Engineer: The site on this bacterial DUF2383 domain-containing protein is mostly helical, with two tryptophans and a phenylalanine beside small residues and charges of both signs. How does a binder cover those rings and still suit their polar surroundings? We start from a 75-residue minibinder.

Target: MTNSNLSSGSTDDSTNIGGRSDEATRQLNSFLRGEISAAETYRMAIEKVSDADKSHAANLGLLREIQAEHGRAAQAIRDRIRELGGEPSDSSGAWGAWAKFTQGTANLFGDASSLKSLKEGEEHGLKDYQEGLDDIDATSADLVSNQLIPAQQRHINLLDQLINSVGRA

Starting binder: MSEAERLAAARRLIEEIEAILEAFIDDPASIRRGPERERFRELLAQIDALLSPEEQRKLTKEERVAVELARRLVQ

In silico complex, binder last:
């Protein structure tokens, strides 16, 4: 069948091509860029945390574990995009610009302020997942709802605990 | 303009914000020291004229992050 192609296929405007798979891929790539940025943000924060503060030294292991979870989340999303026939993004997009900007200001250094910045990033990521669920296919929504959202909430809770422990100085 | 037309127009302005942020990905804070800061002020003013705060919630989260970063860079 040589689709009437060139022009048309009368029905071929956006619907076949821009169908649920294309929309889902675009939204999953936005999630992926968020996870890429999150992993980069944790790497930068870990590099800047002072090792002289024993409280921060003990916290570095936990931050590295969260960073690794973001790396695995990025991989899971990349794999899902490929299953849909899409191409995973390599860019961190606006999320990456955000991460670089927060590193370039003073709020990434070595105290409750640094941990609060990481928590803000996790809250943005949680909102991104929650708001984007309607834009992805059911299988992808299961991944996001059952694995990625709970992980974001767990990271927020852990960061709250760390912020409280640092604030007690 | 309809809401859909205003959203589409605002999204084109956000695409320019995103392109500038990408061009400066290695040091976004340097935007403050160049002409892009004033361009961001212009783009943000146009976005705010097109969309109420409530309507801006219909943008994707990534689009809203781009807008928020631009606001911080023009301060």
């Amino acid at each position: 069948m040589t689709n009437s192609n060139l022009s048309s296929g009368s029905t071929d405007d956006s619907t076949n091509i821009g169908g649920r798979s294309d929309e889902a891929t675009r939204q999953l790539n936005s999630f992926l860029r968020g996870e890429i940025s999150a992993a980069e943000t944790y790497r930068m924060a870990i590099e800047k945390v002072s090792d002289a503060d024993k409280s921060h030294a003990a916290n570095l292991g936990l931050l590295r574990e969260i960073q690794a979870e973001h790396g695995r989340a990025a991989q899971a999303i990349r794999d899902r995009i490929r299953e849909l026939g899409g191409e995973p993004s390599d860019s961190s997009g606006a999320w990456g610009a955000w991460a670089k900007f927060t590193q370039g200001t003073a709020n990434l250094f070595g105290d409750a302020s640094s941990l609060k910045s990481l928590k803000e990033g996790e809250e943005h990521g949680l909102k991104d997942y929650q708001e984007g669920l309607d834009d992805i296919d059911a299988t992808s929504a299961d991944l996001v709802s059952n694995q990625l959202i709970p992980a974001q909430q767990r990271h927020i809770n852990l960061l709250d605990q760390l912020i409280n422990s640092v604030g007690r100085a | 303009m309809s809401e859909a037309e205003r959203l589409a127009a605002a999204r084109r302005l956000i695409e320019e914000i995103e392109a500038i942020l990408e061009a400066f990905i290695d040091d976004p804070a340097s935007i403050r020291r160049g002409p892009e800061r004033e361009r961001f002020r212009e783009l943000l003013a146009q976005i705010d004229a097109l969309l109420s705060p409530e309507e801006q919630r219909k943008l994707t989260k990534e689009e809203r992050v781009a807008v928020e970063l631009a606001r911080r860079l023009v301060q």

Analyst: Every structure and outcome here is a computer prediction, with nothing measured. Binder residues 61 to 73, in helix 5, lie along the target's W95, W98 and F101, while binder residues 21 to 32 meet its G96, A97, K100 and F101. Each variant is compared with the parent sequence, the best design up to that point.

Engineer: What do the binder mutations A29G, K61L and L69I do together?

Analyst: They are expected to reduce affinity. In the parent sequence, A29 touches target F101, K61 lies against target W95, H124 and D128 with a hydrogen bond to H124, and L69 meets target A97, W98 and F101. The variant has no reliable pose, so its contacts are unknown and no single mutation can be blamed.

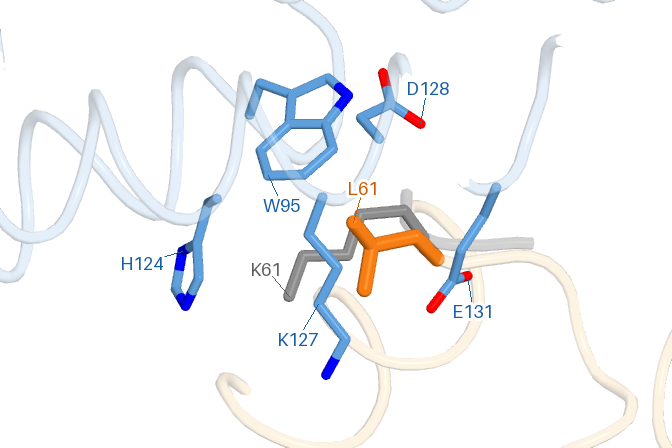
K61L near target W95, H124 and D128, with the old side chain gray, the new one orange and target residues blue. Only one of the repeated predictions is pictured each time, with dashes for its possible hydrogen bonds; only those that persist from model to model count as bonds in the text.

Engineer: How about R32E with L73D?

Analyst: That pair is predicted to bind far more weakly. Both original side chains rest on target F101. The new complex is uncertain, but carboxylates are costly to bury and may make poor replacements beside an aromatic ring.

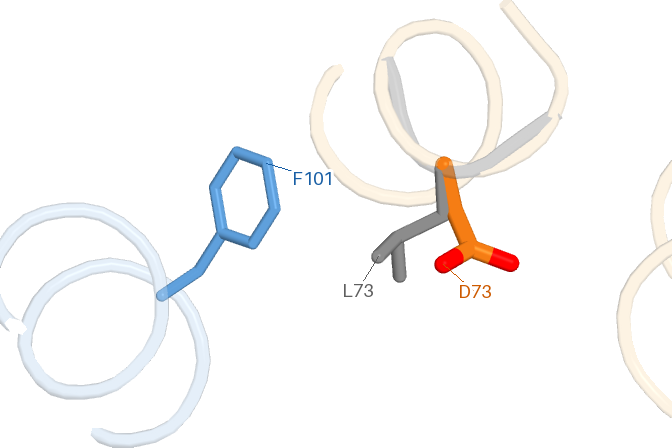
L73D beside target F101, with the variant laid onto the earlier design's pose.

Engineer: And L21F, E22L and V65F?

Analyst: A large predicted loss, with no dependable pose. L21 sits on target A97, E22 grazes target S91 and G93, and V65 nestles among target A94, W95 and W98. Two added rings may be more than these spaces can hold.

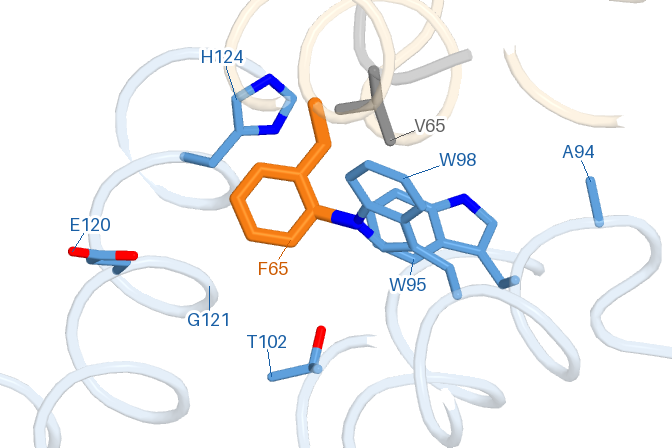
V65F among target residues including A94, W95 and W98.

Engineer: What happens with D26L and R72Q?

Analyst: Predicted affinity falls sharply. D26 only brushes target K100, whereas R72 lies on target W98 and F101. Arginine offers rings a long chain and a flat, positive tip, which glutamine may not replace. That is an inference, since the variant cannot be placed reliably and D26 also changes.

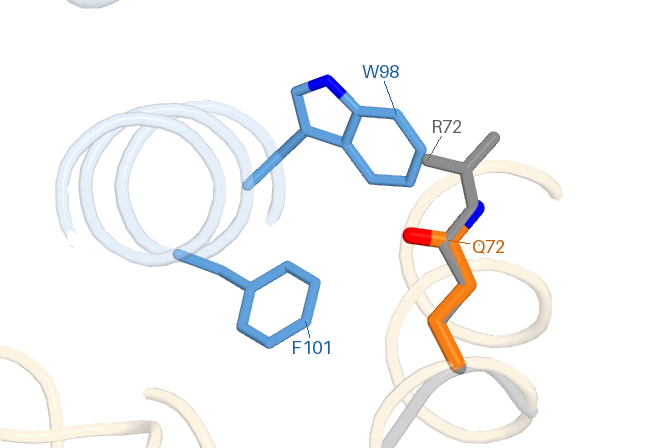
R72Q by target W98 and F101, with the variant laid onto the earlier design's pose.

Engineer: Suppose L21F is paired with R64G.

Analyst: The variant is expected to bind much more weakly, and its placement is unresolved. Glycine cannot keep R64's salt bridge to target E131 and tends to loosen helices. Phenylalanine may also crowd target A97, where L21 fits.

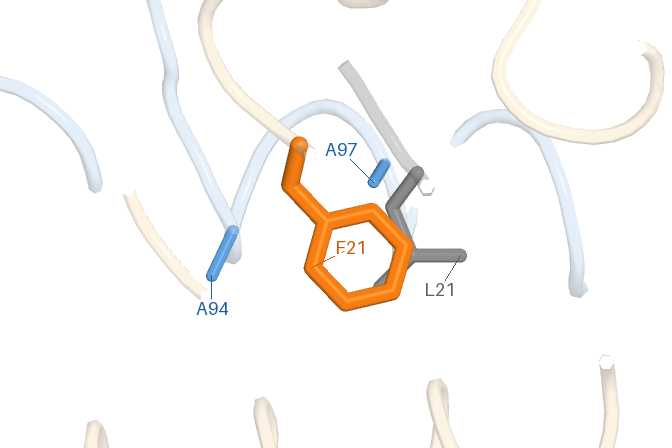
L21F near target A94 and A97.

Engineer: What about P28I, L69M and L73R?

Analyst: These give a predicted loss. P28 touches target A97 and K100, while L69 and L73 help cover target F101. Reshaping all three and adding a charge could disturb that nonpolar packing, though there is no trustworthy structure to show it.

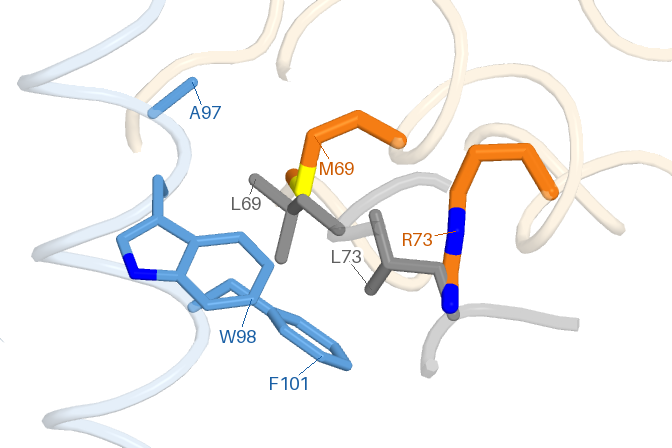
L69M and L73R near target A97, W98 and F101.

Engineer: How do E22L and I25N fare?

Analyst: Binding is predicted to weaken, again without a settled pose. E22 makes little contact, but I25, in a binder loop, covers target G96 and A97. Such small residues leave a shallow surface that isoleucine probably fills better than polar asparagine.

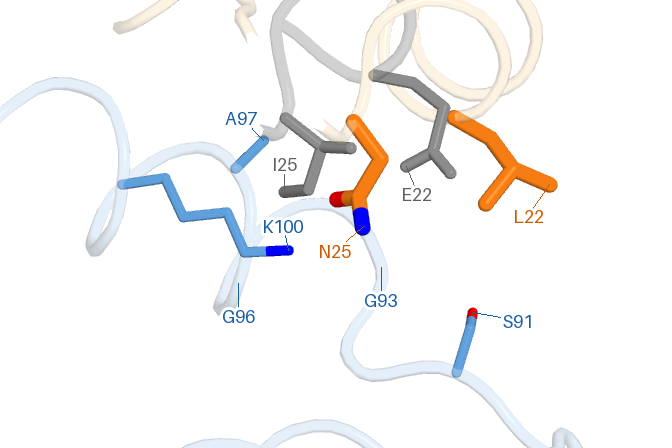
I25N and E22L near target S91, G93, G96 and A97.

Engineer: And R32Q alone?

Analyst: Predicted affinity is essentially unchanged. R32's contact with target F101 disappears, and glutamine finds no lasting partner. The hydrogen bond from binder K61 to target H124 also goes, so neither interaction seems essential. This hints that L73D contributed to the earlier predicted loss with R32E, although glutamate at 32 could behave differently from glutamine.

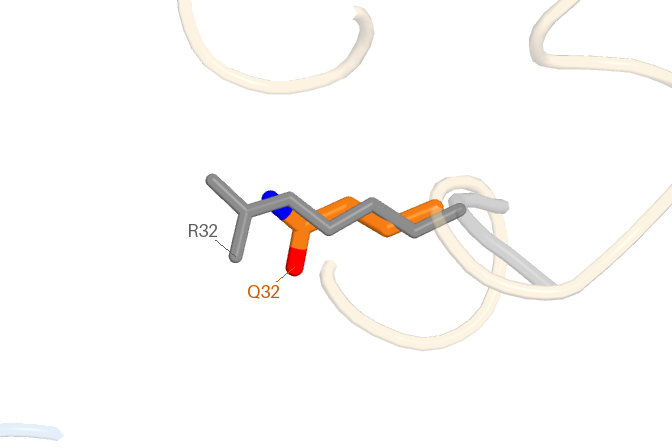
R32Q, with the old binder laid onto the new pose and no target residue close enough to draw.

Engineer: What does V65I do?

Analyst: It is expected to enhance affinity, and becomes the parent sequence. Valine touches target A94, W95 and W98; isoleucine keeps the two tryptophans, while binder E62 now packs against target S30 and A94. The extra methylene plausibly fills the space by the rings better. The predicted gain comes despite binder R11 approaching the like-charged target R26.

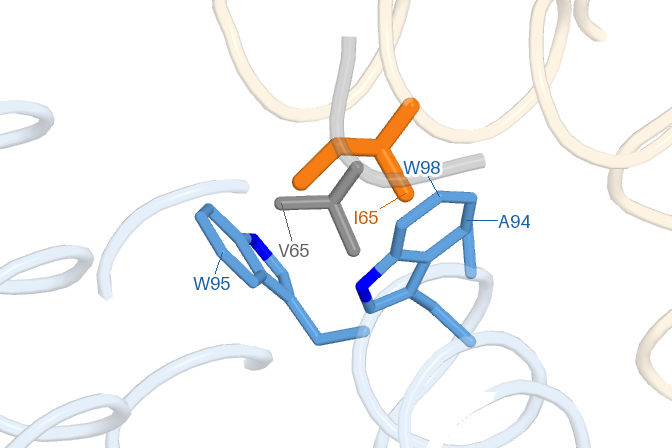
V65I beside target A94, W95 and W98.

Engineer: Then D26P with I65L?

Analyst: This variant is predicted to bind more tightly, so both mutations carry forward. Leucine meets the same target W95 and W98 as isoleucine. D26, which by now forms a salt bridge with target K100, gives way to a proline that hardly reaches it. The contacts do not explain the result; proline might stiffen the loop, but its effect is not isolated.

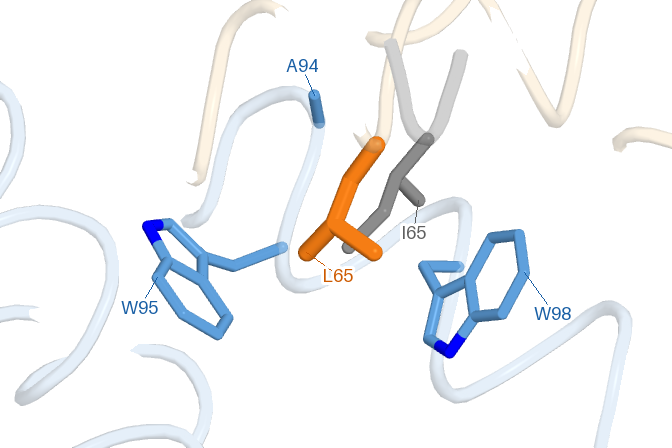
I65L beside target A94, W95 and W98.

Engineer: What comes of A29R?

Analyst: No appreciable change in predicted affinity, so the parent sequence stays. Arginine keeps alanine's contact with target F101 and adds a hydrogen bond to its backbone. Binder R32 loses its own contact with F101, however, so one arginine may simply be displacing the other.

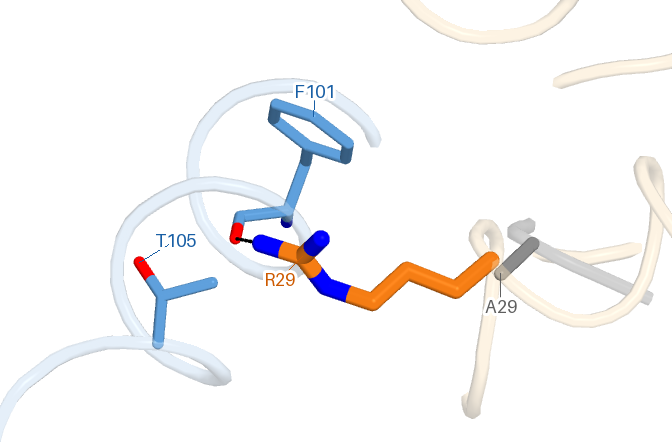
A29R near target F101 and T105.

Engineer: How about K61L with L65I?

Analyst: A predicted gain, and this is the new parent sequence. L61 gives up lysine's contact and hydrogen bond with target H124, and lies against target W95, K127 and D128. I65 keeps both tryptophans. Binder E62 loses its hold on target A94, and binder R64 comes near the positive target K127.

Leucine may suit W95 and the hydrocarbon stem of K127, but the two mutations share the credit. K61L also appeared in a predicted loss with A29G and L69I, so those partners or the different background probably mattered there.

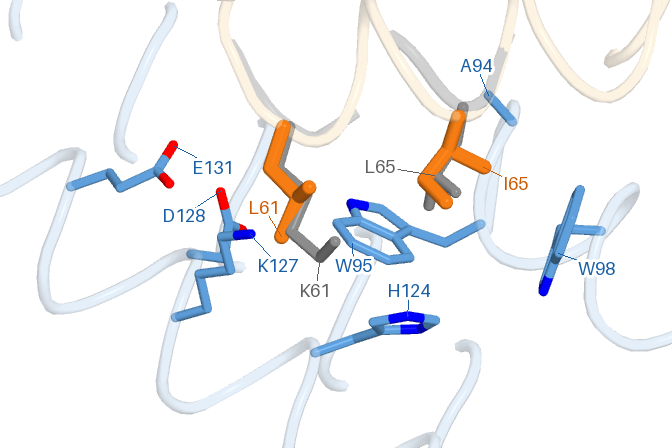
K61L and L65I near target W95, W98, K127 and D128.

Engineer: What about E62W and R64N?

Analyst: They are expected to reduce affinity greatly, and no convincing pose emerges. E62 hydrogen-bonds to target S30, touches target W95 and pairs with target R33, while R64 pairs with target E131. Removing both salt bridges and inserting a bulky ring probably outweighs any relief of repulsion from target K127.

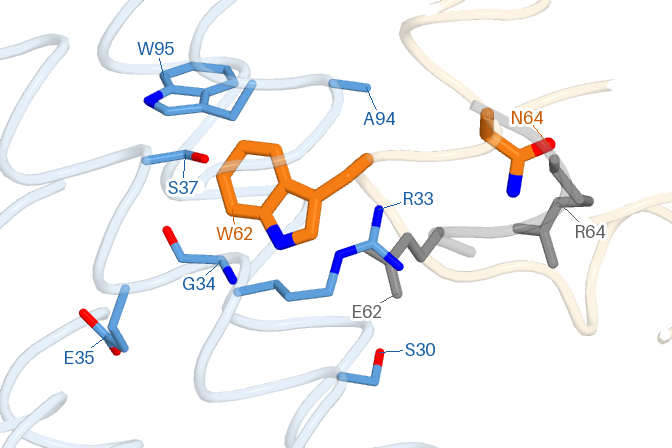
E62W and R64N, with target residues including S30, R33 and W95.

Engineer: And P26D, P53E and L61Q?

Analyst: The variant is predicted to bind far more weakly. Yet D26 restores the salt bridge to target K100, and Q61 keeps leucine's neighbors while adding a hydrogen bond to target H124. Position 53 has no stable target contact either way. Elsewhere, binder E22 loses its packing on target S91, and binder P28 on target F101. Those losses, or the cost of burying polar groups, may matter, but the contacts leave the size of the drop unexplained.

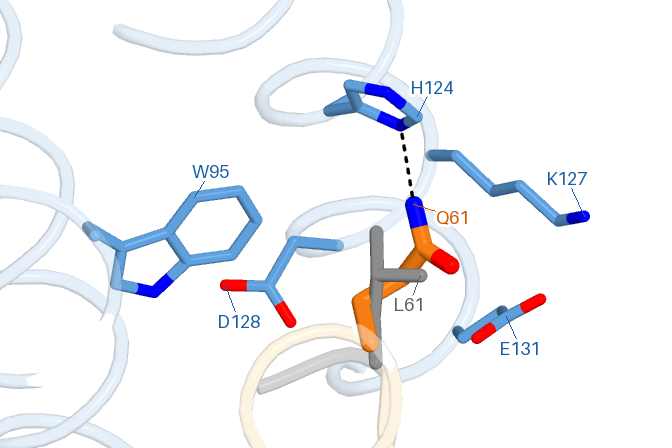
L61Q near target W95, H124, K127 and D128.

Engineer: What happens with L7I, A29R and E63M?

Analyst: Together they are expected to enhance affinity, and all three enter the parent sequence. R29 again touches target F101 and bonds to its backbone as binder R32 lets go. Positions 7 and 63 have no persistent target contacts before or after. Since A29R alone was neutral in an earlier background, the other two may act indirectly through the binder's fold, though the contacts cannot tell us.

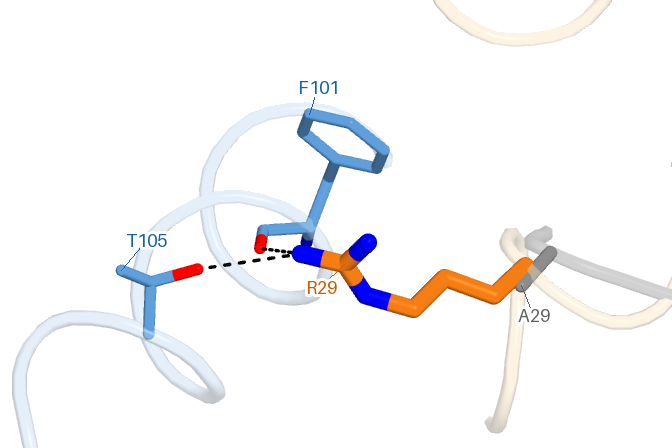
A29R beside target F101 and T105.

Engineer: How do L21F and L61Q fare?

Analyst: A large predicted loss, with the binding arrangement left uncertain. L21 rests on target A97, and L61 on target W95, K127 and D128. Every variant carrying either mutation does badly, suggesting that a ring at 21 and an amide at 61 fit poorly, but neither appears alone.

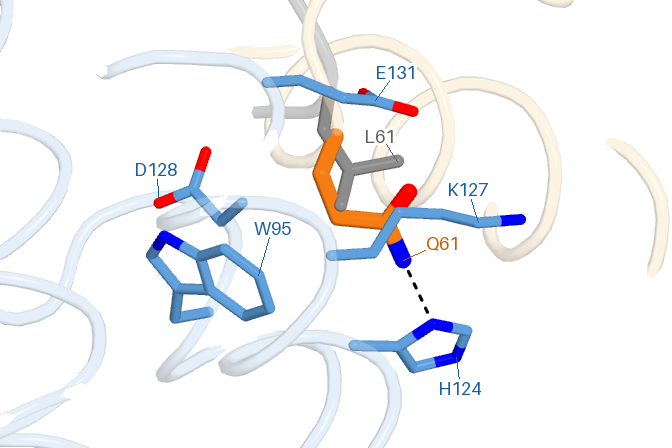
L61Q among target residues including W95, K127 and D128.

Engineer: And I25L with L69F?

Analyst: Predicted binding is much weaker. I25 covers target G93, G96 and A97, and L69 fits among target A97, W98 and F101. Both replacements are hydrophobic, so altered branching or bulk is the likely problem, although no reliable pose is available to confirm it.

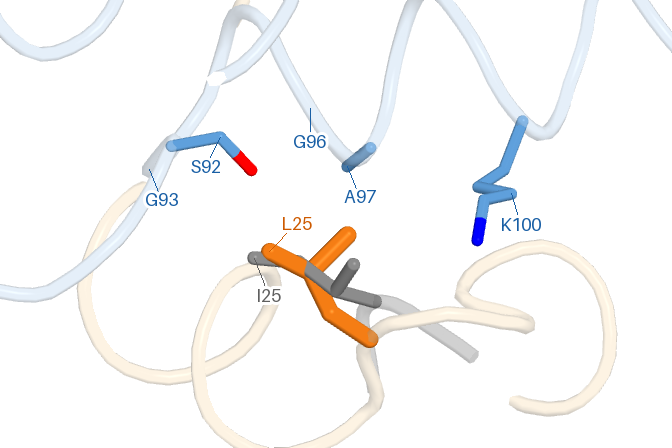
I25L near target G93, G96 and A97, with the variant laid onto the earlier design's pose.

Engineer: Which design comes out best overall?

Analyst: The one carrying L7I, D26P, A29R, K61L, E63M and V65I. It is predicted to bind far more tightly than the starting binder, and its interface is modelled with confidence.

Final binder: MSEAERIAAARRLIEEIEAILEAFIPDPRSIRRGPERERFRELLAQIDALLSPEEQRKLTLEMRIAVELARRLVQ

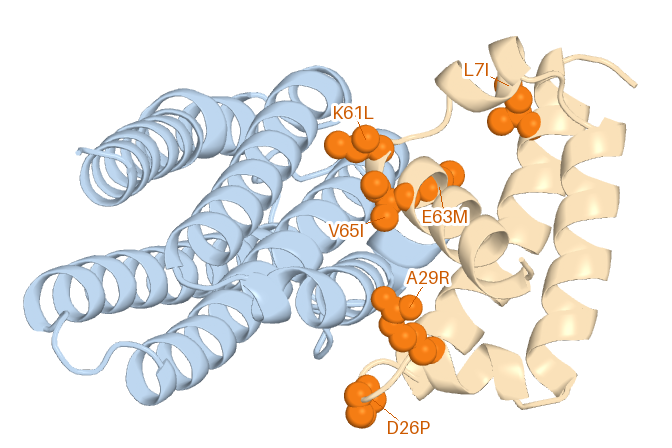
The final complex, with the target pale blue, the binder pale orange and side chains that differ from the start as orange spheres.

Engineer: So what does this target want from a binder?

Analyst: The predictions favor aliphatic side chains fitted around its aromatic rings: leucine at binder 61 against target W95, isoleucine or leucine at 65 against W95 and W98, and leucines at 69 and 73 toward F101. Binder L21, I25 and P28 cover the shallow patch around target A97, and binder R72 lies across W98 and F101. The clearest single improvement is valine to isoleucine at 65.

At the edges, they favor keeping binder E62 for target S30 and R33, and binder R64 for target E131. Binder 26 can be proline, 29 accepts arginine, and 32 tolerates glutamine. Polar bonds to target K100 and H124 appear dispensable.

They disfavor aromatic residues at binder 21, 62, 65 and 69, charges at 73, and polar amides at 25, 61 and 72. Those warnings all come from combined mutations, so each is provisional.